# Side-chain replacements in a minibinder against a Bifidobacterium phage integrase family protein

The starting design was a 66-residue, four-helix minibinder that lay against a largely helical surface of its target, a phage integrase family protein from Bifidobacterium. All structures and binding effects described here were predicted by computation, and none was measured.

Target sequence: MSNGDRKRRKWGCVVACKDADGRIVSWQARYQSPVNPRQRIYRRFGLEFQTEAYRWLDEEHALVIDHKKGIRRWTHPSARTMHGRVLFSSYATRFVADLRKKDGSELSGRSKRIQKAALDKLLPWFGETPMCDITEEFVNEWYAKACDEVRPSALEHAVWLLKRVMRAATERQPDGGPLCFVKLL

Starting design: SEEEEYIQFMREVFYFAGIASREEADALAAELRRMLAAGEITLEEMLENGEGYIEWAIEYVERRRQ

Co-folded model of the target and the binder:
């Protein structure tokens, strides 16, 4: 094997990074972006972490496969780090706080209370989940349980709010990818 | 531009992650724009080091709040 396990049509590669004396000092794992063929995606690993470099490639490959199948949109690893910091609780609370009437004025006190009550139905289930990790399956699991526990009118408001929150998250971030890939309706 | 779109993405993350107020997120975006224009950082460096820029944003905001 040359400086990594690159032969026999493996996906991506791990190459040795050498100093001026020819000594291997680190490993660089890399692959081609599935959305921009001119972009190389890469990550450096310390000398003792060659196995971790290959593991990272396997994980990235799985994400690229999911992207091609339409299961989940691939985003740059650094953008995923940023996406992972945005929890549903933080996003949805700020989304509701930012809501305005069509003319740009503040919502009425009653409207704010309605939105808060809808949000309170969502937070126990979704609150600690990153926006980018909310899947259609996870939403369906919530809905099935909520149908048995929440009054129909309250559930309708919660579903409506959830759909608006998720739609906003899928449409706001085109350059780094959306905060959430799943579009509900 | 690609740089400006990524700056706006980062601004939104800083706000929606709870790191910054809306005003602070705008200040962070302006600083990123300045550093890019001055050649102090590059888009590639921002794309490669998301964790570092999260930490930078937290520290930037904390210093301004003192």
């Amino acid at each position: 094997m040359s400086n990594g396990d690159r032969k026999r049509r493996k996906w991506g590669c791990v190459v040795a990074c050498k100093d001026a004396d020819g000594r291997i000092v680190s490993w660089q794992a890399r692959y081609q972006s599935p959305v921009n063929p001119r972009q190389r995606i890469y990550r450096r690993f310390g000398l003792e972490f060659q196995t971790e470099a290959y593991r990272w490639l396997d994980e990235e490959h799985a994400l690229v496969i999911d992207h091609k199948k339409g299961i989940r949109r691939w985003t740059h690893p650094s953008a995923r780090t940023m996406h992972g910091r945005v929890l549903f609780s933080s996003y949805a609370t700020r989304f509701v706080a930012d809501l305005r009437k069509k003319d740009g004025s503040e919502l009425s006190g009653r409207s704010k209370r309605i939105q808060k009550a809808a949000l309170d139905k969502l937070l126990p289930w979704f609150g600690e989940t990153p926006m980018c990790d909310i899947t259609e399956e996870f939403v369906n699991e919530w809905y099935a349980k909520a149908c048995d526990e929440v009054r129909p009118s309250a559930l309708e408001h919660a579903v409506w709010l959830l759909k608006r929150v998720m739609r906003a998250a899928t449409e706001r971030q085109p350059d780094g990818g959306p905060l959430c890939f799943v579009k509900l309706l | 531009s690609e740089e400006e779109e990524y700056i706006q993405f980062m601004r939104e993350v800083f706000y929606f992650a709870g790191i910054a107020s809306r005003e602070e997120a705008d200040a962070l975006a302006a600083e990123l724009r300045r550093m890019l224009a001055a050649g102090e950082i590059t888009l590639e460096e921002m794309l490669e080091n998301g964790e570092g820029y999260i930490e930078w944003a937290i520290e930037y905001v904390e210093r301004r709040r003192q």

Binder helix 1 supplied much of the interface. Its F9, M10 and V13 gathered around target M82, while its Y15 and F16 rested on target R94. Binder E12 and R22 formed salt bridges with target R172 and D98, respectively. Helices 3 and 4 met target Y42 and the stretch from S78 to R85. Each mutant was compared with its parent, the best design up to that point.

## G18→L

The G18→L mutant was a poorer predicted binder than the parent. The glycine, in the loop after helix 1, had only grazed target S90 and R94, and with leucine the binder could not be placed reliably. The loop may need glycine's small size or backbone freedom. G18 was retained.

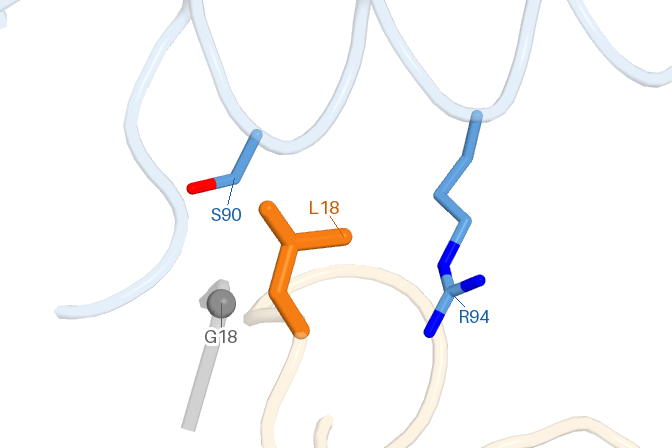
G18→L near target S90 and R94, with the old side chain in gray, the new one in orange and target residues in blue. Dashes in these pictures mark polar contacts in a single prediction; the description keeps to bonds found in a majority of the models.

## E2→Y

Predicted binding was essentially unchanged by E2→Y. The glutamate, at the start of helix 1, had no consistent partner, whereas tyrosine leaned on target D175. Binder R22 also lost its proximity to the like-charged target R172. Neither change brought an evident benefit, and the parent stood.

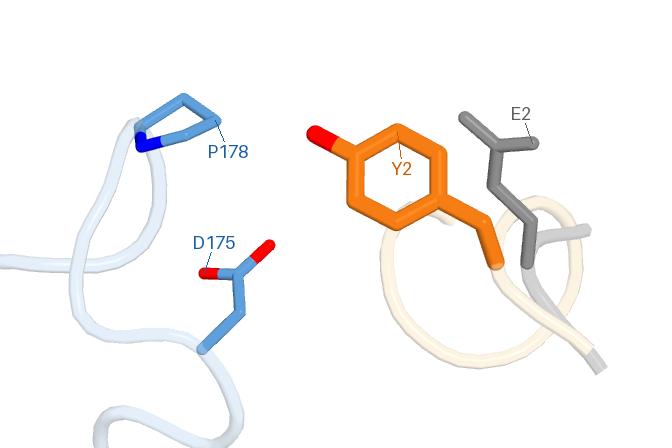
E2→Y with target D175 and P178.

## E5→F/F16→R

Combining E5→F and F16→R in helix 1 gave a far poorer predicted binder, which was discarded. Binder E5 had made no lasting contact, but F16 had packed against target Y91 and R94 and formed a backbone hydrogen bond to S90. The mutant had no well-defined pose. Arginine beside target R94 could have exchanged aromatic packing for repulsion, although the replacements were not tested separately.

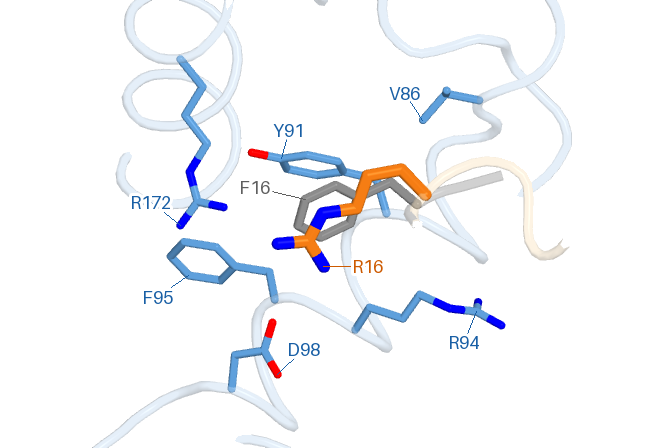
F16→R overlaid on the parent's pose, near target Y91, R94, F95 and D98.

## E2→F

With E2→F, the design was neither a better nor a poorer predicted binder. Like glutamate, phenylalanine found no stable partner. Elsewhere, binder E51 gained a salt bridge to target R85, and binder F16 lost its backbone hydrogen bond to target S90. Neither aromatic residue had helped at this apparently peripheral position, and E2 stayed.

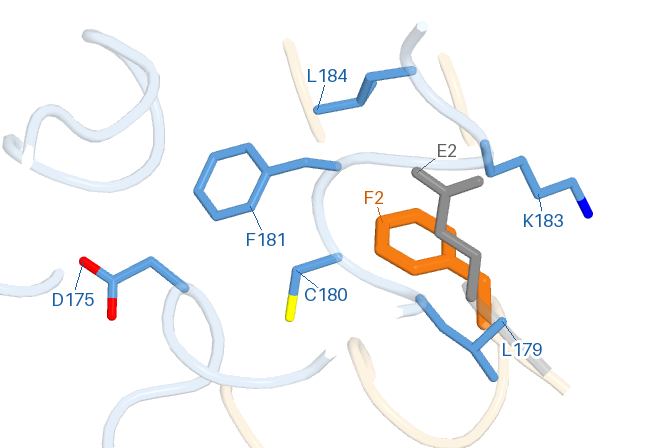
E2→F with target D175, L179 and F181.

## E51→K

The charge reversal E51→K yielded a predicted binder on a par with the parent and was not adopted. The glutamate in helix 4 had rested on target T81, which lysine only brushed. Binder R22 again ceased to lie near target R172. The packing on T81 probably contributed little, or its loss was offset.

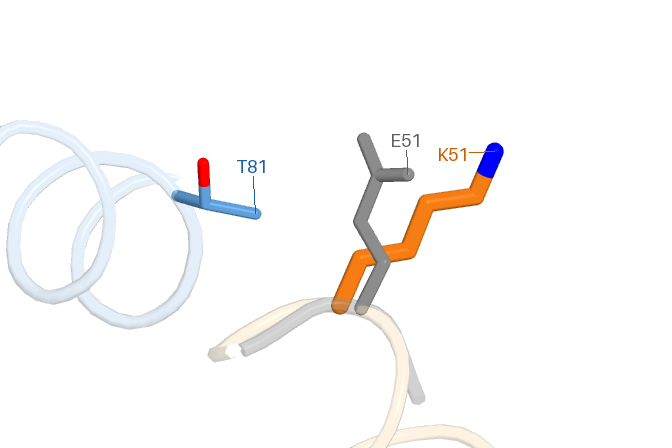
E51→K beside target T81.

## E12→Y

E12→Y produced a better predicted binder, which became the parent. This helix 1 position gave up its salt bridge with target R172, and the tyrosine instead hydrogen-bonded to target Q173 and packed against Q173 and L179. A ring with a polar tip seemed to suit this target loop, offering both surface coverage and a hydrogen bond. Binder V13 lost contact with target V86. Binder R22 also parted from target R172, though that had happened before without benefit.

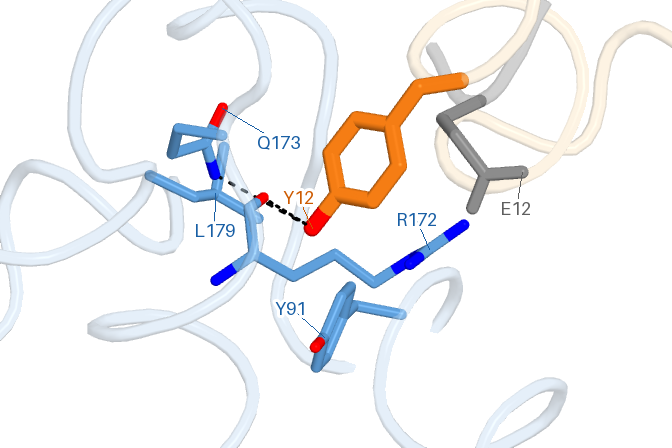
E12→Y among target Y91, R172, Q173 and L179.

## F9→E/F16→Y

The helix 1 mutant F9→E/F16→Y was a poorer predicted binder and was set aside. Binder F9 had covered target A79, M82, H83 and G176, whereas glutamate reached only H83, to which it hydrogen-bonded. Binder Y16 preserved the packing on target Y91 and R94 and added L179 and a backbone hydrogen bond to S90. Nearby contacts shifted, and binder Y12 lost its hydrogen bond to target Q173. Reduced hydrophobic packing at position 9 was a plausible cause, but it was not isolated.

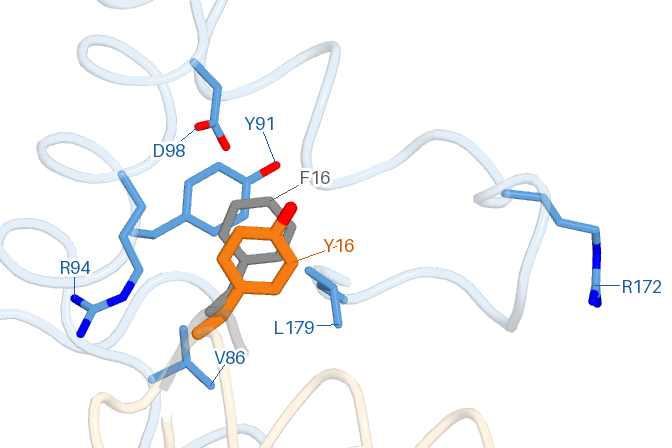
F16→Y with target V86, Y91, R94 and L179.

## V13→Q/L47→S

A much poorer predicted binder resulted from V13→Q/L47→S, so the parent was kept. V13 in binder helix 1 had touched target M82, and L47 in helix 3 had lain against target H76, with backbone hydrogen bonds to H76 and S78. No dependable pose emerged for the mutant. Both replacements put polar groups at sites of nonpolar packing, and either could have been responsible.

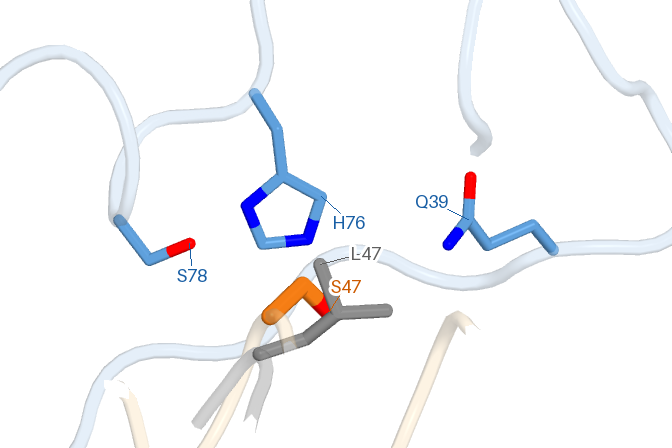
L47→S near target Q39, H76 and S78.

## E51→H

E51→H made the design a poorer predicted binder and was dropped. In the Y12-containing parent, binder E51 formed a salt bridge with target R85, whereas histidine merely skimmed target T81. The starting design had lacked that bridge, which may explain why lysine was tolerated earlier. However, the bridge had brought no net gain when it appeared with E2→F, so its value probably depended on context.

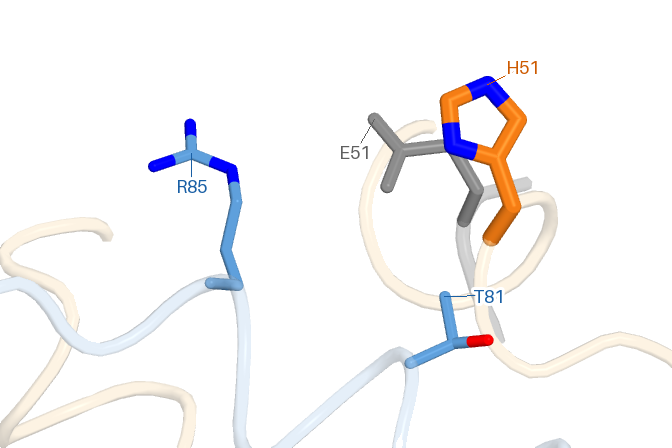
E51→H with target T81 and R85.

## A20→D/G50→N

The A20→D/G50→N mutant was a far poorer predicted binder and went no further. Binder A20, in a loop, had lightly touched target R94, and G50 in helix 4 had made a backbone hydrogen bond to target S78. The mutant's placement was uncertain. Asparagine may have obstructed the close approach that glycine allowed, but an effect of the aspartate could not be excluded.

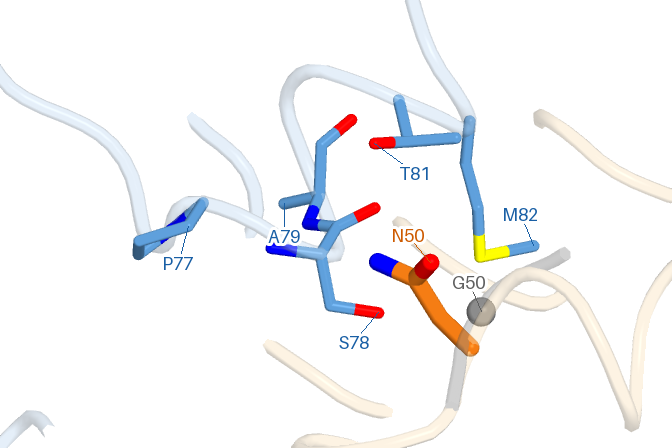
G50→N overlaid on the parent's pose, near target P77, S78, A79, T81 and M82.

## R22→E/E51→K

Reversing two charges with R22→E/E51→K gave a much poorer predicted binder, and neither replacement was kept. In the parent, binder R22 in helix 2 had paired with target D98, and binder E51 with target R85. The mutant lacked a credible pose, perhaps because both attractions became repulsions. E51→K alone had been neutral, but in a different parent, so the loss could not be assigned to R22→E.

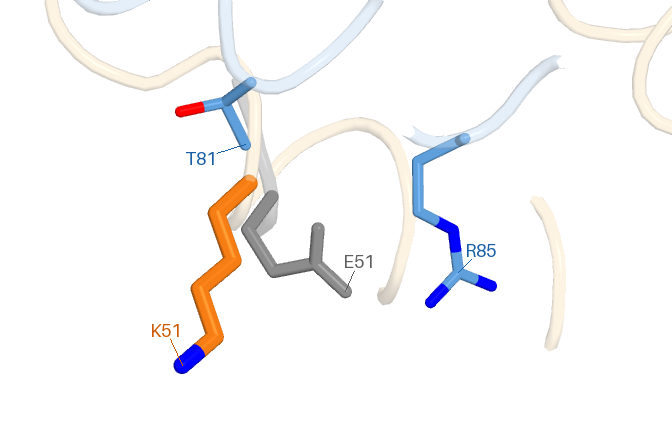
E51→K with target T81 and R85.

## Y12→Q/E55→D

Relative to the parent, Y12→Q/E55→D was a poorer predicted binder and was not carried forward. Binder Q12 still touched target Q173 but lacked tyrosine's hydrogen bond to it and its packing on target L179. In binder helix 4, the shorter D55 lost the salt bridge that E55 had made with target R85. Binder L47 also lost its backbone hydrogen bond to target H76. New contacts with target V86 and R94 apparently did not compensate for the reduced reach of the side chains.

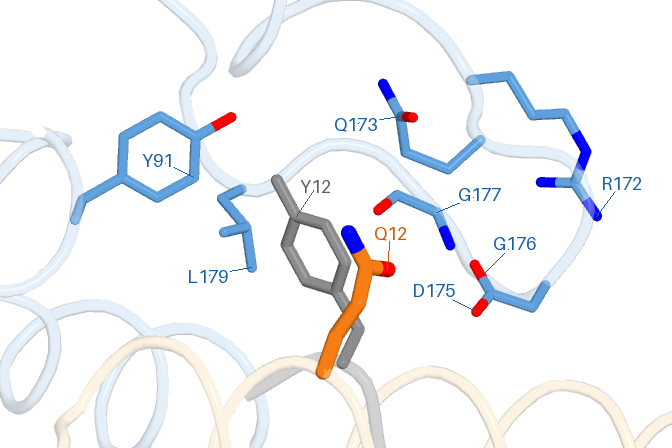
Y12→Q among target Y91, R172, Q173 and L179.

## V13→I/L47→W

V13→I/L47→W was a better predicted binder and took over as the parent. Binder I13 kept valine's contact with target M82 and extended to H83. Binder W47 packed against target A79 as well as H76, retaining the backbone hydrogen bond to S78 but losing that to H76. Larger hydrophobic side chains probably filled these sites more completely, consistent with the large loss when both positions were made polar. Their individual contributions remained unresolved.

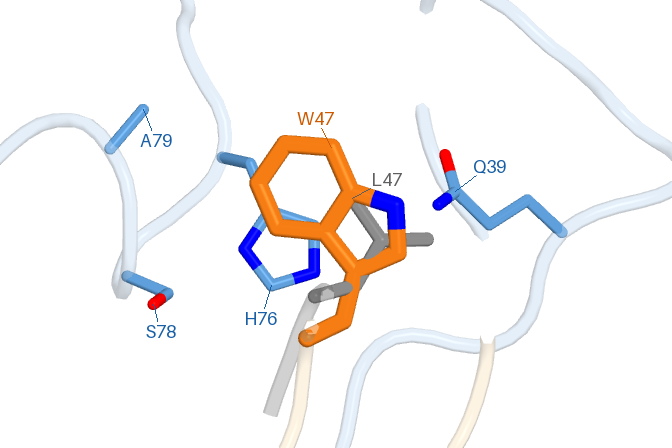
L47→W with target Q39, H76, S78 and A79.

## Y15→L

The single replacement Y15→L left a far poorer predicted binder. The helix 1 tyrosine had lain against target R94 and D98, with a backbone hydrogen bond to R94 and a hydrogen bond to D98. With leucine, no convincing complex was obtained. Hydrophobicity alone thus seemed insufficient at this charged patch, where the flat ring, the hydroxyl or both probably mattered. Y15 was retained.

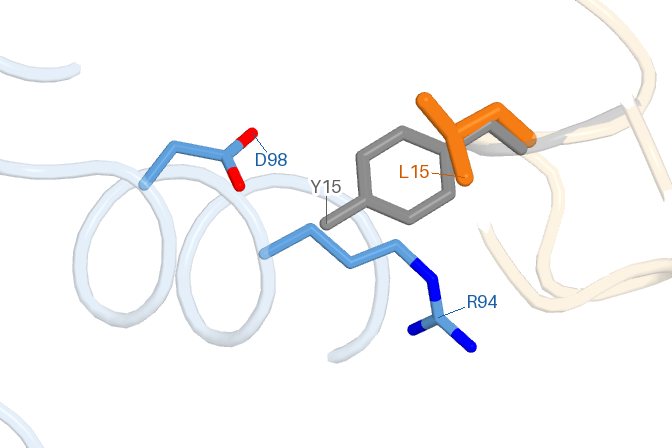
Y15→L overlaid on the parent's pose, beside target R94 and D98.

## R22→H/I54→L

Together, R22→H and I54→L gave a better predicted binder, and both were kept. Binder H22 hydrogen-bonded to target D98 in place of arginine's salt bridge, while L54 in helix 4 rested on target M82 and R85, as isoleucine had. Binder Q8 gained contact with target P174, and binder A17 lost contact with target R85. These modest shifts did not clearly explain the improvement or single out either replacement.

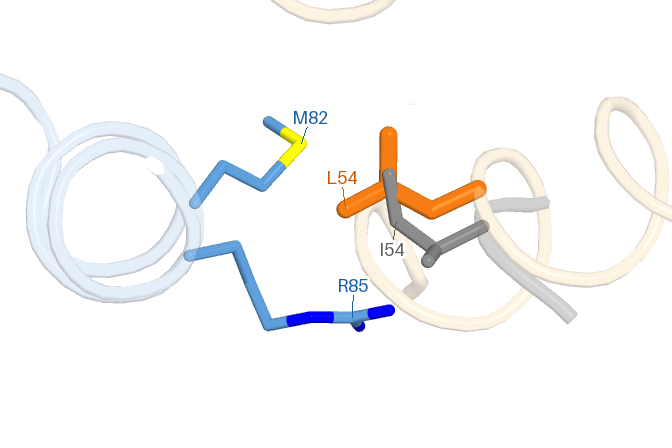
I54→L with target M82 and R85.

## E12→Y/V13→I/R22→H/L47→W/I54→L

The best design overall carried these five replacements. It was a far better predicted binder than the starting design, and its interface was modelled with confidence.

Final design: SEEEEYIQFMRYIFYFAGIASHEEADALAAELRRMLAAGEITLEEMWENGEGYLEWAIEYVERRRQ

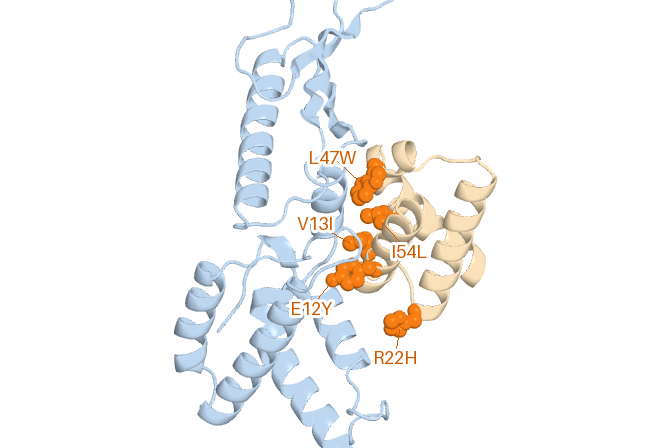
The final complex, with the target in pale blue, the binder in pale orange and side chains that differ from the start as orange spheres.

## What the predictions favored

The predictions favored hydrophobic coverage of target H76, A79, M82 and H83, supplied by binder F9, M10, I13, W47 and L54. They also favored aromatic residues along binder helix 1: Y12 against target Q173, Y15 against target R94 and D98, and F16 against target Y91 and R94. Around these, the preferred design offered target D98 a hydrogen-bonding partner at position 22 and target R85 an acidic partner in helix 4, ultimately E55.

The changes to avoid, by prediction, were leucine at binder position 15 or 18 and histidine at 51. Paired replacements also argued, less specifically, against polar or charged residues at 9, 13 and 47, arginine at 16, a larger residue at 50, shorter side chains at 12 and 55, and like charges facing target D98 and R85. Aromatic residues at binder position 2 offered no predicted advantage.